User: The target is an EF-hand domain-containing protein from Schistosoma: MSNKEALIRLFHKLDESGDGIISCDELYSGLSKAGVSSTVIKKIMDRLDLNGDGKVTFSEYEIAIGINNN

The starting binder is a nanobody: QVQLVESGGGLVQAGGSLRLSCAASGSILSDYNLGWYRQAPGKERELVAAINPVGSTNYADSVKGRFTISRDNAKNTVYLQMNSLKPEDTAVYYCNFVHPLLRFLGLAEDAYWGKGTPVTVSS

Predicted starting complex, target first:
């Protein structure tokens, strides 16, 4: 399994509603369960939410983690 | 709150072996990248070995074939088996637990770090 495939799986794991969008609540819930502190979750959200609307689309996720630059 | 505790370091003669352990307190899920770093006096901290959530490993060239990283999810523990030790391996060894998003987003410095376990290899 490539690093790209693992990160794509992570997106779908965080997107509990399955609508192709990770909400702020979904991000906090999923990362808190993984032991990430709330301060670090905010940093992650700030880097993933490229247009600042409090949501992370799959397109924003791909851009933010550099999947196409591997 | 997660704390990482290393053990297994010490003094060993060249050619010897040591096994380092790093146990996490609290709940850490299997999704983390786990790693061992080392820092010798007067040098920068360097990656020694890493293992990702799917079991792929990565080693520094200087330790390939001599060191093996492994994980025991039931014990929330990562190990570093160090064989054929050389004086050049003398350093403080740190374990590191990083959520994969931190690594790809340039936030690896916000990961969990152990306090370090010293290893001295005498000739």
């Amino acid at each position: 399994m490539s690093n790209k495939e693992a990160l794509i799986r992570l997106f779908h794991k965080l997107d509990e509603s399955g609508d192709g969008i990770i909400s702020c609540d979904e991000l906090y819930s999923g990362l808190s369960k993984a032991g990430v502190s709330s301060t670090v979750i905010k940093k992650i959200m700030d880097r993933l939410d490229l247009n600042g609307d409090g949501k992370v689309t799959f397109s924003e996720y791909e851009i933010a983690i550099g999947i196409n630059n591997n | 709150q997660v704390q990482l505790v290393e053990s297994g370091g010490g003094l060993v003669q060249a050619g010897g072996s040591l096994r380092l352990s790093c146990a996490a307190s609290g709940s850490i899920l299997s999704d983390y990248n786990l790693g061992w770093y080392r820092q010798a006096p007067g040098k920068e901290r360097e990656l020694v070995a890493a293992i990702n959530p799917v079991g792929s490993t990565n080693y520094a060239d200087s330790v390939k074939g001599r060191f093996t990283i492994s994980r025991d999810n039931a014990k929330n523990t990562v190990y570093l088996q160090m064989n054929s030790l050389k004086p050049e391996d003398t350093a403080v060894y740190y374990c590191n637990f990083v959520h994969p998003l931190l690594r790809f987003l340039g936030l690896a410095e916000d990961a969990y770090w152990g306090k370090g376990t010293p290893v001295t290899v005498s000739s």

Where do they meet?

Reply: At a largely helical site. The binder's CDR3 lies against hydrophobic target residues, including Leu7, Leu10, Leu31, Ile44 and Ile65, bordered by Lys43 and Arg47. CDR1 sits near target Ala34 and Lys13. Numbering is sequential along each chain, not an antibody scheme. All structures and binding outcomes here are computed, not measured.

User: Does the p.Ala111Asp mutant outperform the starting binder?

Reply: No, it is predicted to underperform, with no reliable pose. Ala111 in CDR3 has no steady target contact, so the contacts don't explain why.

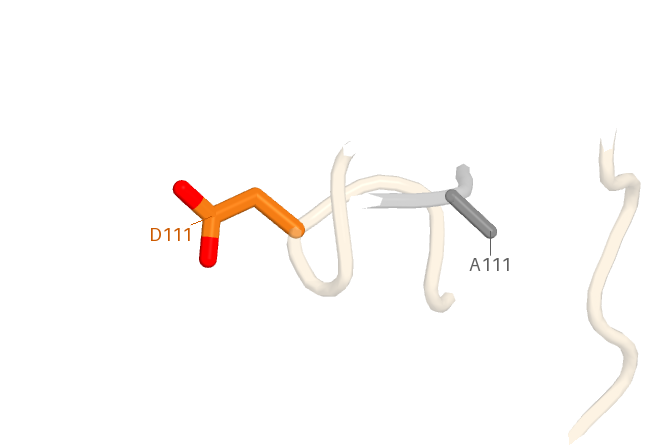
Binder edit p.Ala111Asp on the earlier pose, with old side chains gray, new ones orange and target residues, absent here, blue. Dashes in these pictures mark polar contacts in a single prediction; the discussion ignores those that don't recur across predictions.

User: What happens to binding with p.Ala108Pro?

Reply: It likely stays put. Neither side chain at this CDR3 position steadily touches the target. Elsewhere, contacts are traded, and binder Asp110 loses its salt bridge to target Lys43.

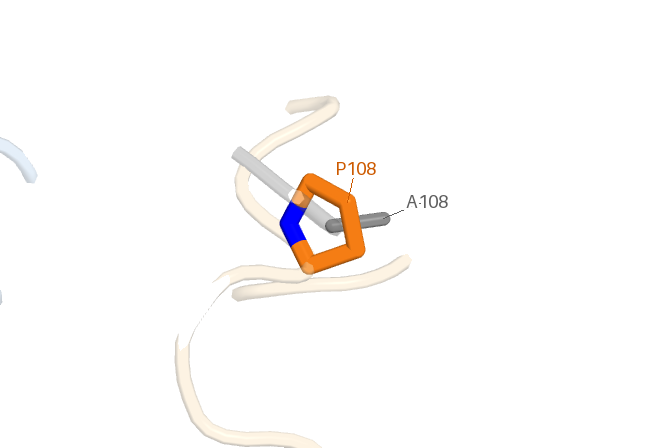
Binder edit p.Ala108Pro, with no target residue nearby.

User: Gain, loss or no change from p.Asp110Asn?

Reply: No change is predicted. Asparagine still rests on target Val40 and replaces the Lys43 salt bridge with a hydrogen bond, so the charge seems dispensable.

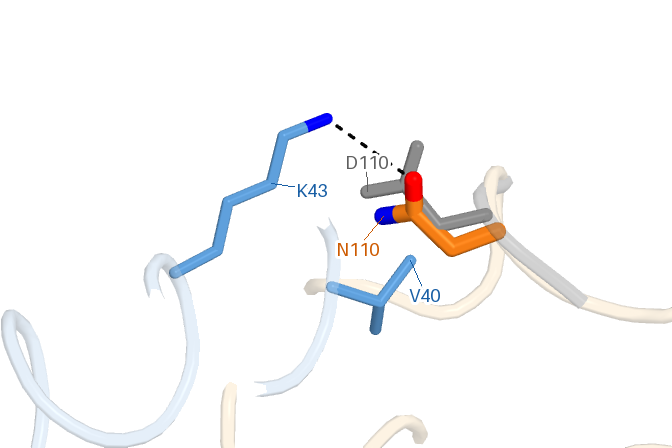
Binder edit p.Asp110Asn beside target Val40 and Lys43.

User: Does p.Leu29Ser reduce the binder's hold?

Reply: No, the predicted hold becomes firmer. Serine keeps leucine's contact with target Ala34 and adds a backbone-to-backbone hydrogen bond, though binder Asp31 loses its salt bridge to target Lys13. The smaller side chain may let CDR1 settle closer. This edit is carried forward.

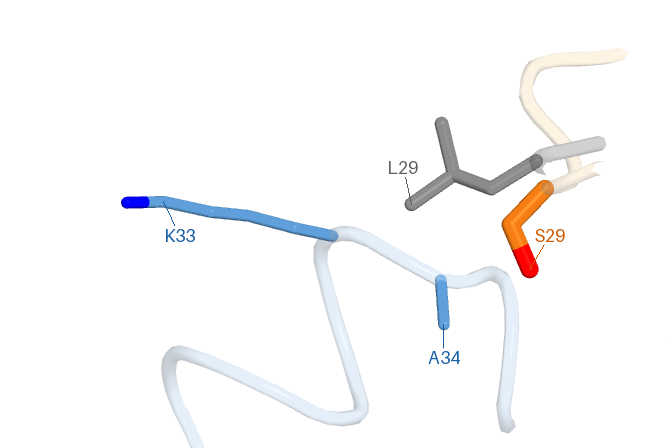
Binder edit p.Leu29Ser beside target Lys33 and Ala34.

User: Does p.Leu105His + p.Leu107Lys outperform the best design so far?

Reply: No, it underperforms badly in the predictions and has no dependable pose. Leu105 nestles among target Ile44, Arg47, Leu48, Ala64 and Ile65, while Leu107 lies on Lys43, Ile44 and Arg47. Polar replacements probably disrupt this packing, and lysine may repel its positive neighbours, but their effects can't be separated.

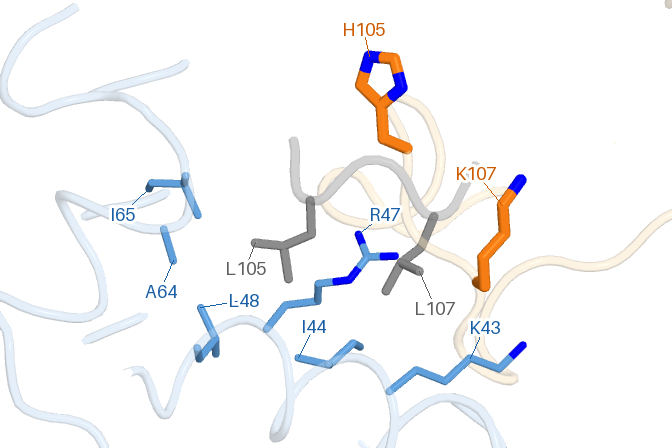
Binder edits p.Leu105His + p.Leu107Lys on the earlier pose, near target Lys43, Ile44, Arg47 and Leu48.

User: What happens to binding with p.Ser27Thr + p.Leu107Phe?

Reply: It likely goes down. Threonine in CDR1 only grazes target Lys33 to Gly35, as serine does, and phenylalanine keeps all of leucine's partners. The ring may fit less well, but the contacts single out neither edit.

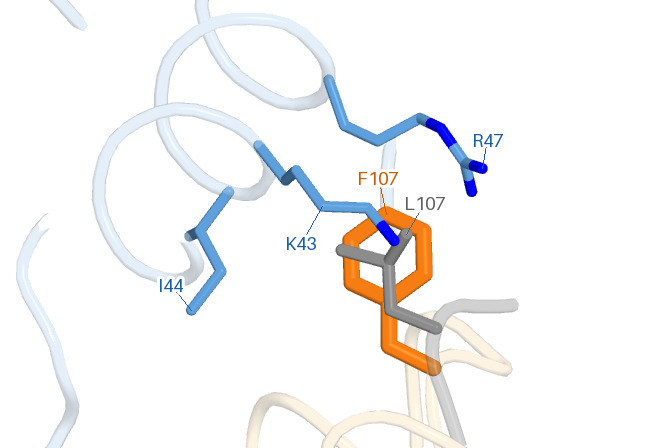
Binder edit p.Leu107Phe beside target Lys43, Ile44 and Arg47.

User: Gain, loss or no change from p.Leu107Tyr?

Reply: A large predicted loss. Tyrosine hydrogen-bonds to target Arg47 but gives up Ile44, and binder Asp110 leaves target Val40. The new bond apparently can't make up for leucine's hydrophobic fit.

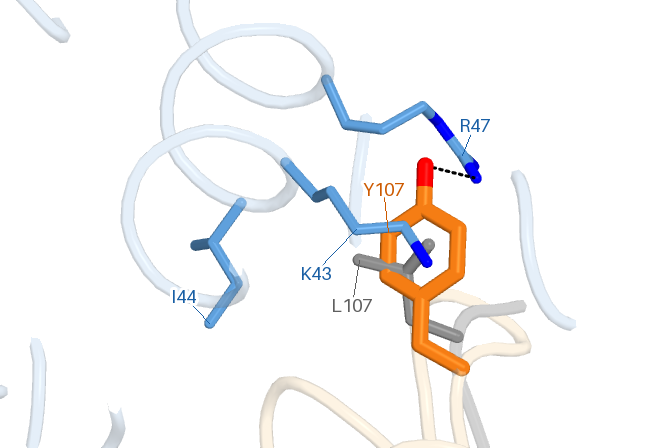
Binder edit p.Leu107Tyr beside target Lys43, Ile44 and Arg47.

User: Does p.His99Leu loosen the hold?

Reply: Yes, the predicted hold is reduced. Both side chains touch target Val36, but nearby binder Leu101 swaps target Leu31 for Leu7. Histidine may position the CDR3 loop better.

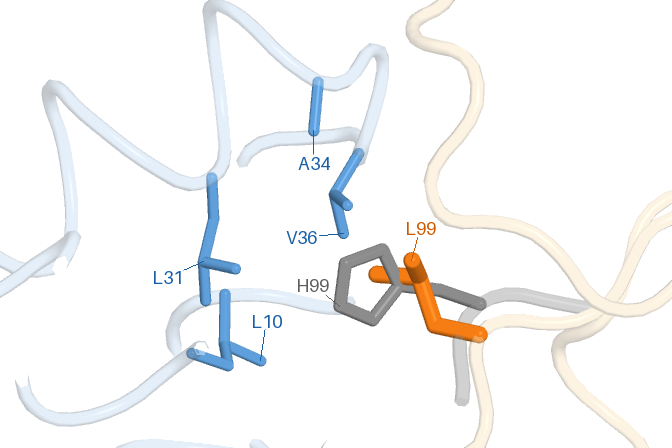
Binder edit p.His99Leu among target Leu10, Leu31, Ala34 and Val36.

User: Does p.Pro100Lys beat the best design so far?

Reply: No, it is predicted to fall far short, without a convincing pose. Proline just brushes target Leu7, and a charge is probably unwelcome on that hydrophobic surface.

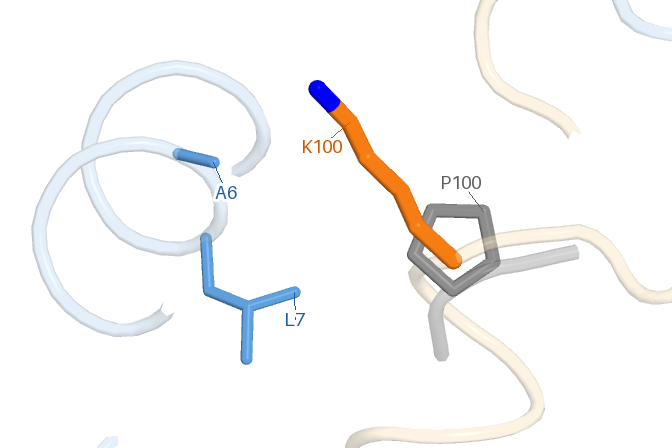
Binder edit p.Pro100Lys on the earlier pose, near target Ala6 and Leu7.

User: What happens to binding with p.Leu105Gly?

Reply: It likely drops sharply, and no trustworthy pose emerges. Glycine could still offer leucine's backbone hydrogen bond to target Arg47, but has nothing to fill the space between Ile44, Leu48 and Ala64. This lone edit points to Leu105 as an anchor.

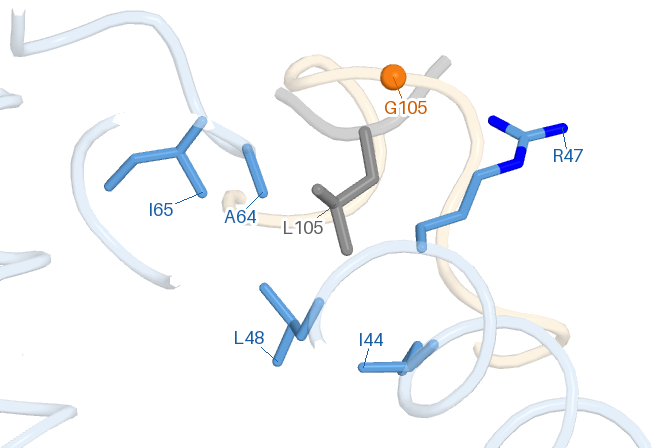
Binder edit p.Leu105Gly on the earlier pose, near target Ile44, Arg47, Leu48, Ala64 and Ile65.

User: Gain, loss or no change from p.Ile28Asn?

Reply: No predicted change, although the pose shifts. Isoleucine skims target Ala34 and Gly35, whereas asparagine makes a backbone-to-backbone hydrogen bond with Lys33. Binder Ser29 loses its bond to target Ala34, so gains and losses may cancel.

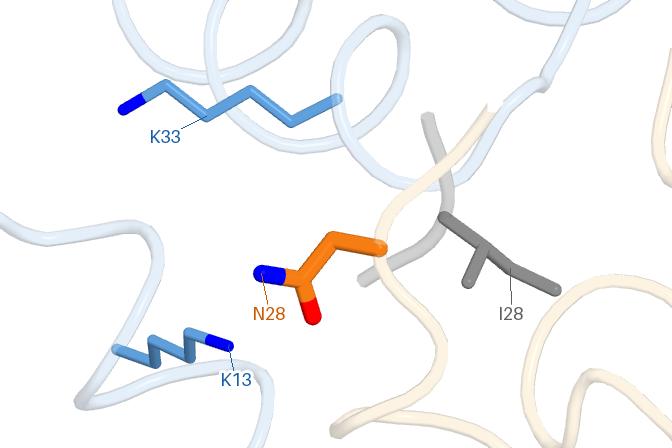
Binder edit p.Ile28Asn near target Lys13 and Lys33, with the old binder laid onto the new pose.

User: Does p.Tyr32Val + p.Leu105Trp weaken the hold?

Reply: Yes, the predicted hold is greatly reduced, and the pose is uncertain. Valine cannot reproduce tyrosine's hydrogen bonds from CDR1 to the target backbone at Ala34 and Val36, and tryptophan may overfill leucine's pocket. Either could be responsible.

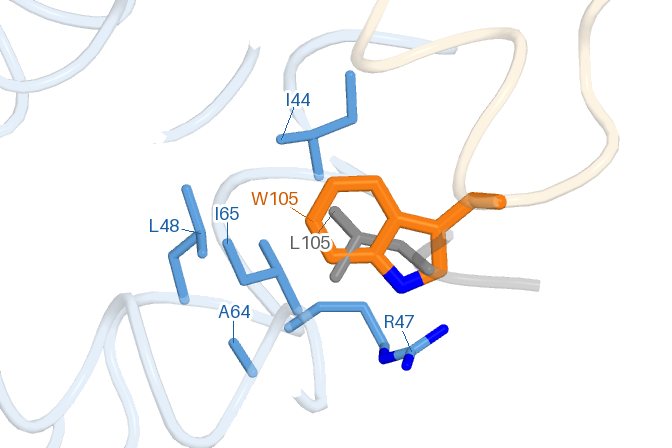
Binder edit p.Leu105Trp near target Ile44, Arg47, Leu48, Ala64 and Ile65.

User: Does p.Phe104Val outperform the best design so far?

Reply: Yes, it is predicted to outperform. Valine keeps phenylalanine's contacts with target Leu7 and Ile65 and drops the one with Asn3. A compact hydrophobic side chain seems to fit more comfortably. This edit is kept alongside Ser29.

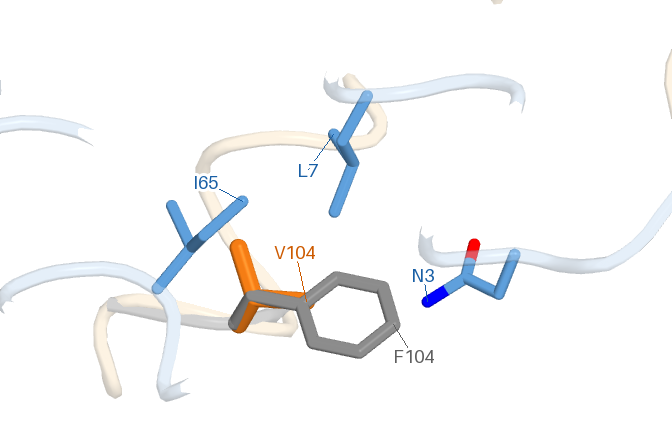
Binder edit p.Phe104Val beside target Asn3, Leu7 and Ile65.

User: What happens to binding with p.Tyr32His + p.Leu105Asn?

Reply: It likely falls steeply, with no reliable pose. Histidine may not reach the target backbone as tyrosine does, and asparagine brings a polar amide to leucine's hydrophobic pocket. With both changed, Tyr32's own importance stays unclear.

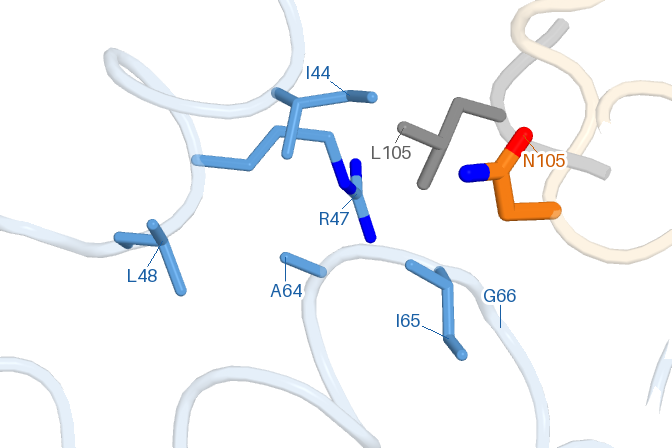
Binder edit p.Leu105Asn near target Ile44, Arg47, Leu48 and Ala64.

User: Gain, loss or no change from p.Val98Ala + p.Pro100Met?

Reply: A predicted gain. Position 98 has no steady target contact either way, while methionine spreads over target Ala6, Leu7 and Leu10, a patch proline hardly reaches. Binder Val54 and His99 also pick up target Met1 and Leu31, respectively, though some other CDR3 packing is lost. Methionine's long, uncharged side chain plausibly helps, but neither edit is tested alone. Both are carried forward.

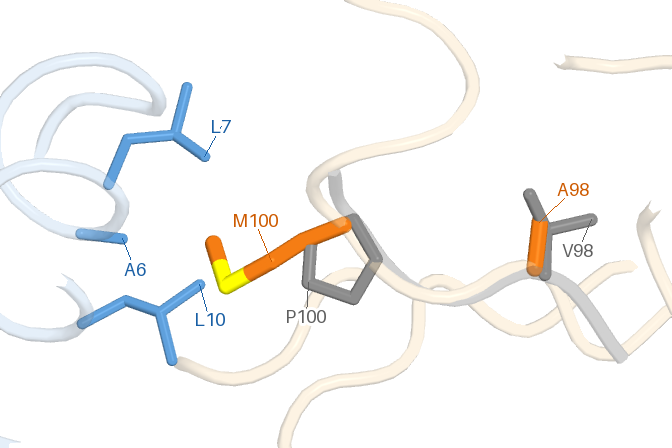
Binder edits p.Val98Ala + p.Pro100Met, with target Ala6, Leu7 and Leu10.

User: Does p.Val104Lys reduce the hold?

Reply: Yes, the predicted hold is much weaker, with no credible pose. Valine sits against target Leu7 and Ile65, where burying lysine's charge is probably costly.

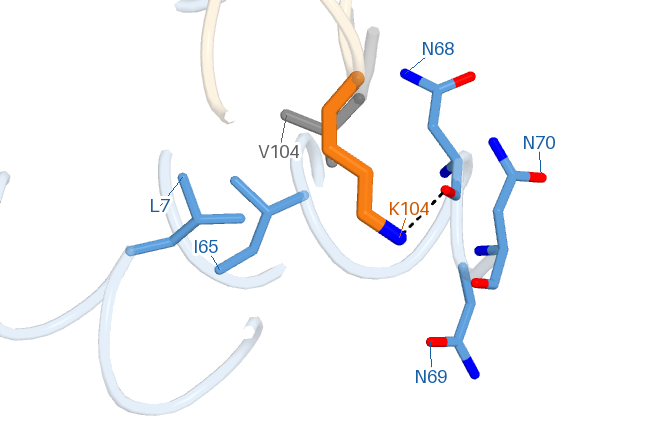
Binder edit p.Val104Lys near target Leu7 and Ile65.

User: Does p.Ala111Gly outperform the best design so far?

Reply: No, they are predicted to perform alike. Neither residue steadily contacts the target. Since glycine is tolerated, aspartate's trouble here may come from its charge or size.

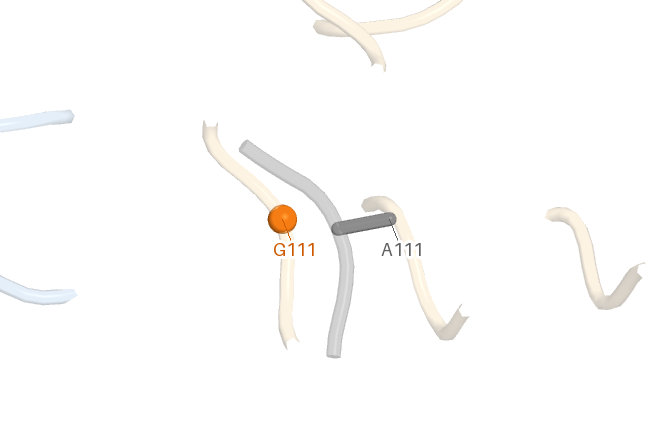
Binder edit p.Ala111Gly, with no target residue nearby.

User: What happens to binding with p.Leu105Glu?

Reply: It likely plunges, and the pose becomes unreliable. Glutamate might pair with target Arg47, but leucine also lies against Ile44, Leu48 and Ala64, which presumably suit a charge poorly.

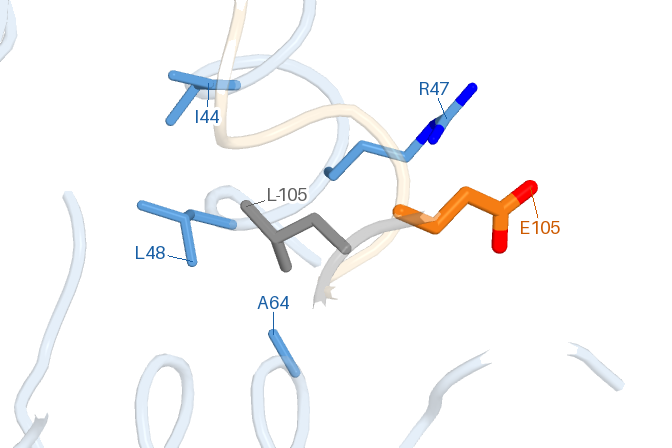
Binder edit p.Leu105Glu on the earlier pose, near target Ile44, Arg47, Leu48 and Ala64.

User: Gain, loss or no change from p.Ser27Ala?

Reply: No change is expected. Both residues only skim target Lys33 to Gly35, so the hydroxyl seems to add little.

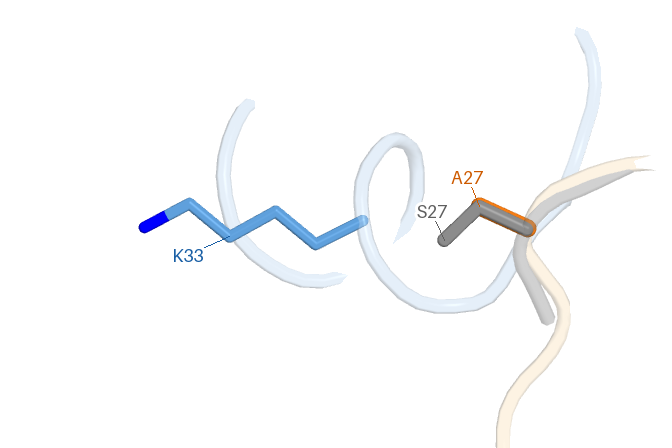
Binder edit p.Ser27Ala near target Lys33.

User: Which design comes out best overall?

Reply: The one with p.Leu29Ser + p.Val98Ala + p.Pro100Met + p.Phe104Val. It has a confidently modelled interface and is predicted to bind far better than the starting nanobody.

Its sequence is: QVQLVESGGGLVQAGGSLRLSCAASGSISSDYNLGWYRQAPGKERELVAAINPVGSTNYADSVKGRFTISRDNAKNTVYLQMNSLKPEDTAVYYCNFAHMLLRVLGLAEDAYWGKGTPVTVSS

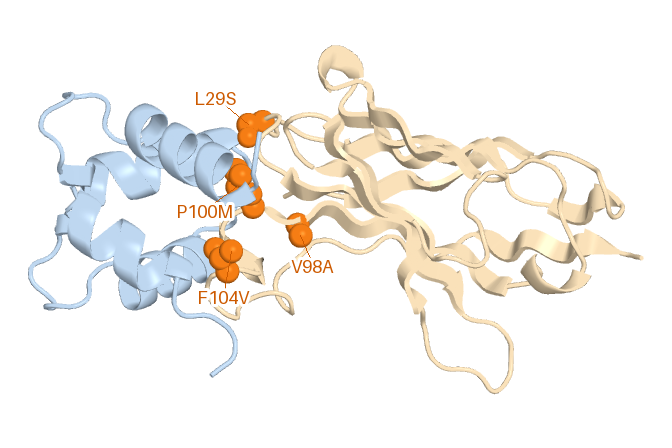
The final complex, with the target pale blue, the binder pale orange and the changed side chains as orange spheres.

User: What does this target want from a binder?

Reply: The predictions favor a hydrophobic CDR3 with well-matched side chain sizes. Binder Leu105 fills the pocket at target Ile44, Leu48 and Ala64, and every mutant replacing it fares far worse. Leucine also suits position 107, against target Lys43, Ile44 and Arg47. Compact valine suits 104, against target Leu7 and Ile65, and methionine at 100, introduced with Ala98, covers target Ala6, Leu7 and Leu10. Histidine is preferred to leucine at 99. Binder Leu101 and Leu102 add packing but are untested.

In CDR1, the predictions favor small Ser29, which, like Tyr32, hydrogen-bonds to the target backbone at Ala34. Binder positions 27, 28, 108 and 110 each tolerate a substitution. The changes to avoid are lysine at 100 or 104, glycine or glutamate at 105, aspartate at 111, and tyrosine, or possibly any aromatic ring, at 107.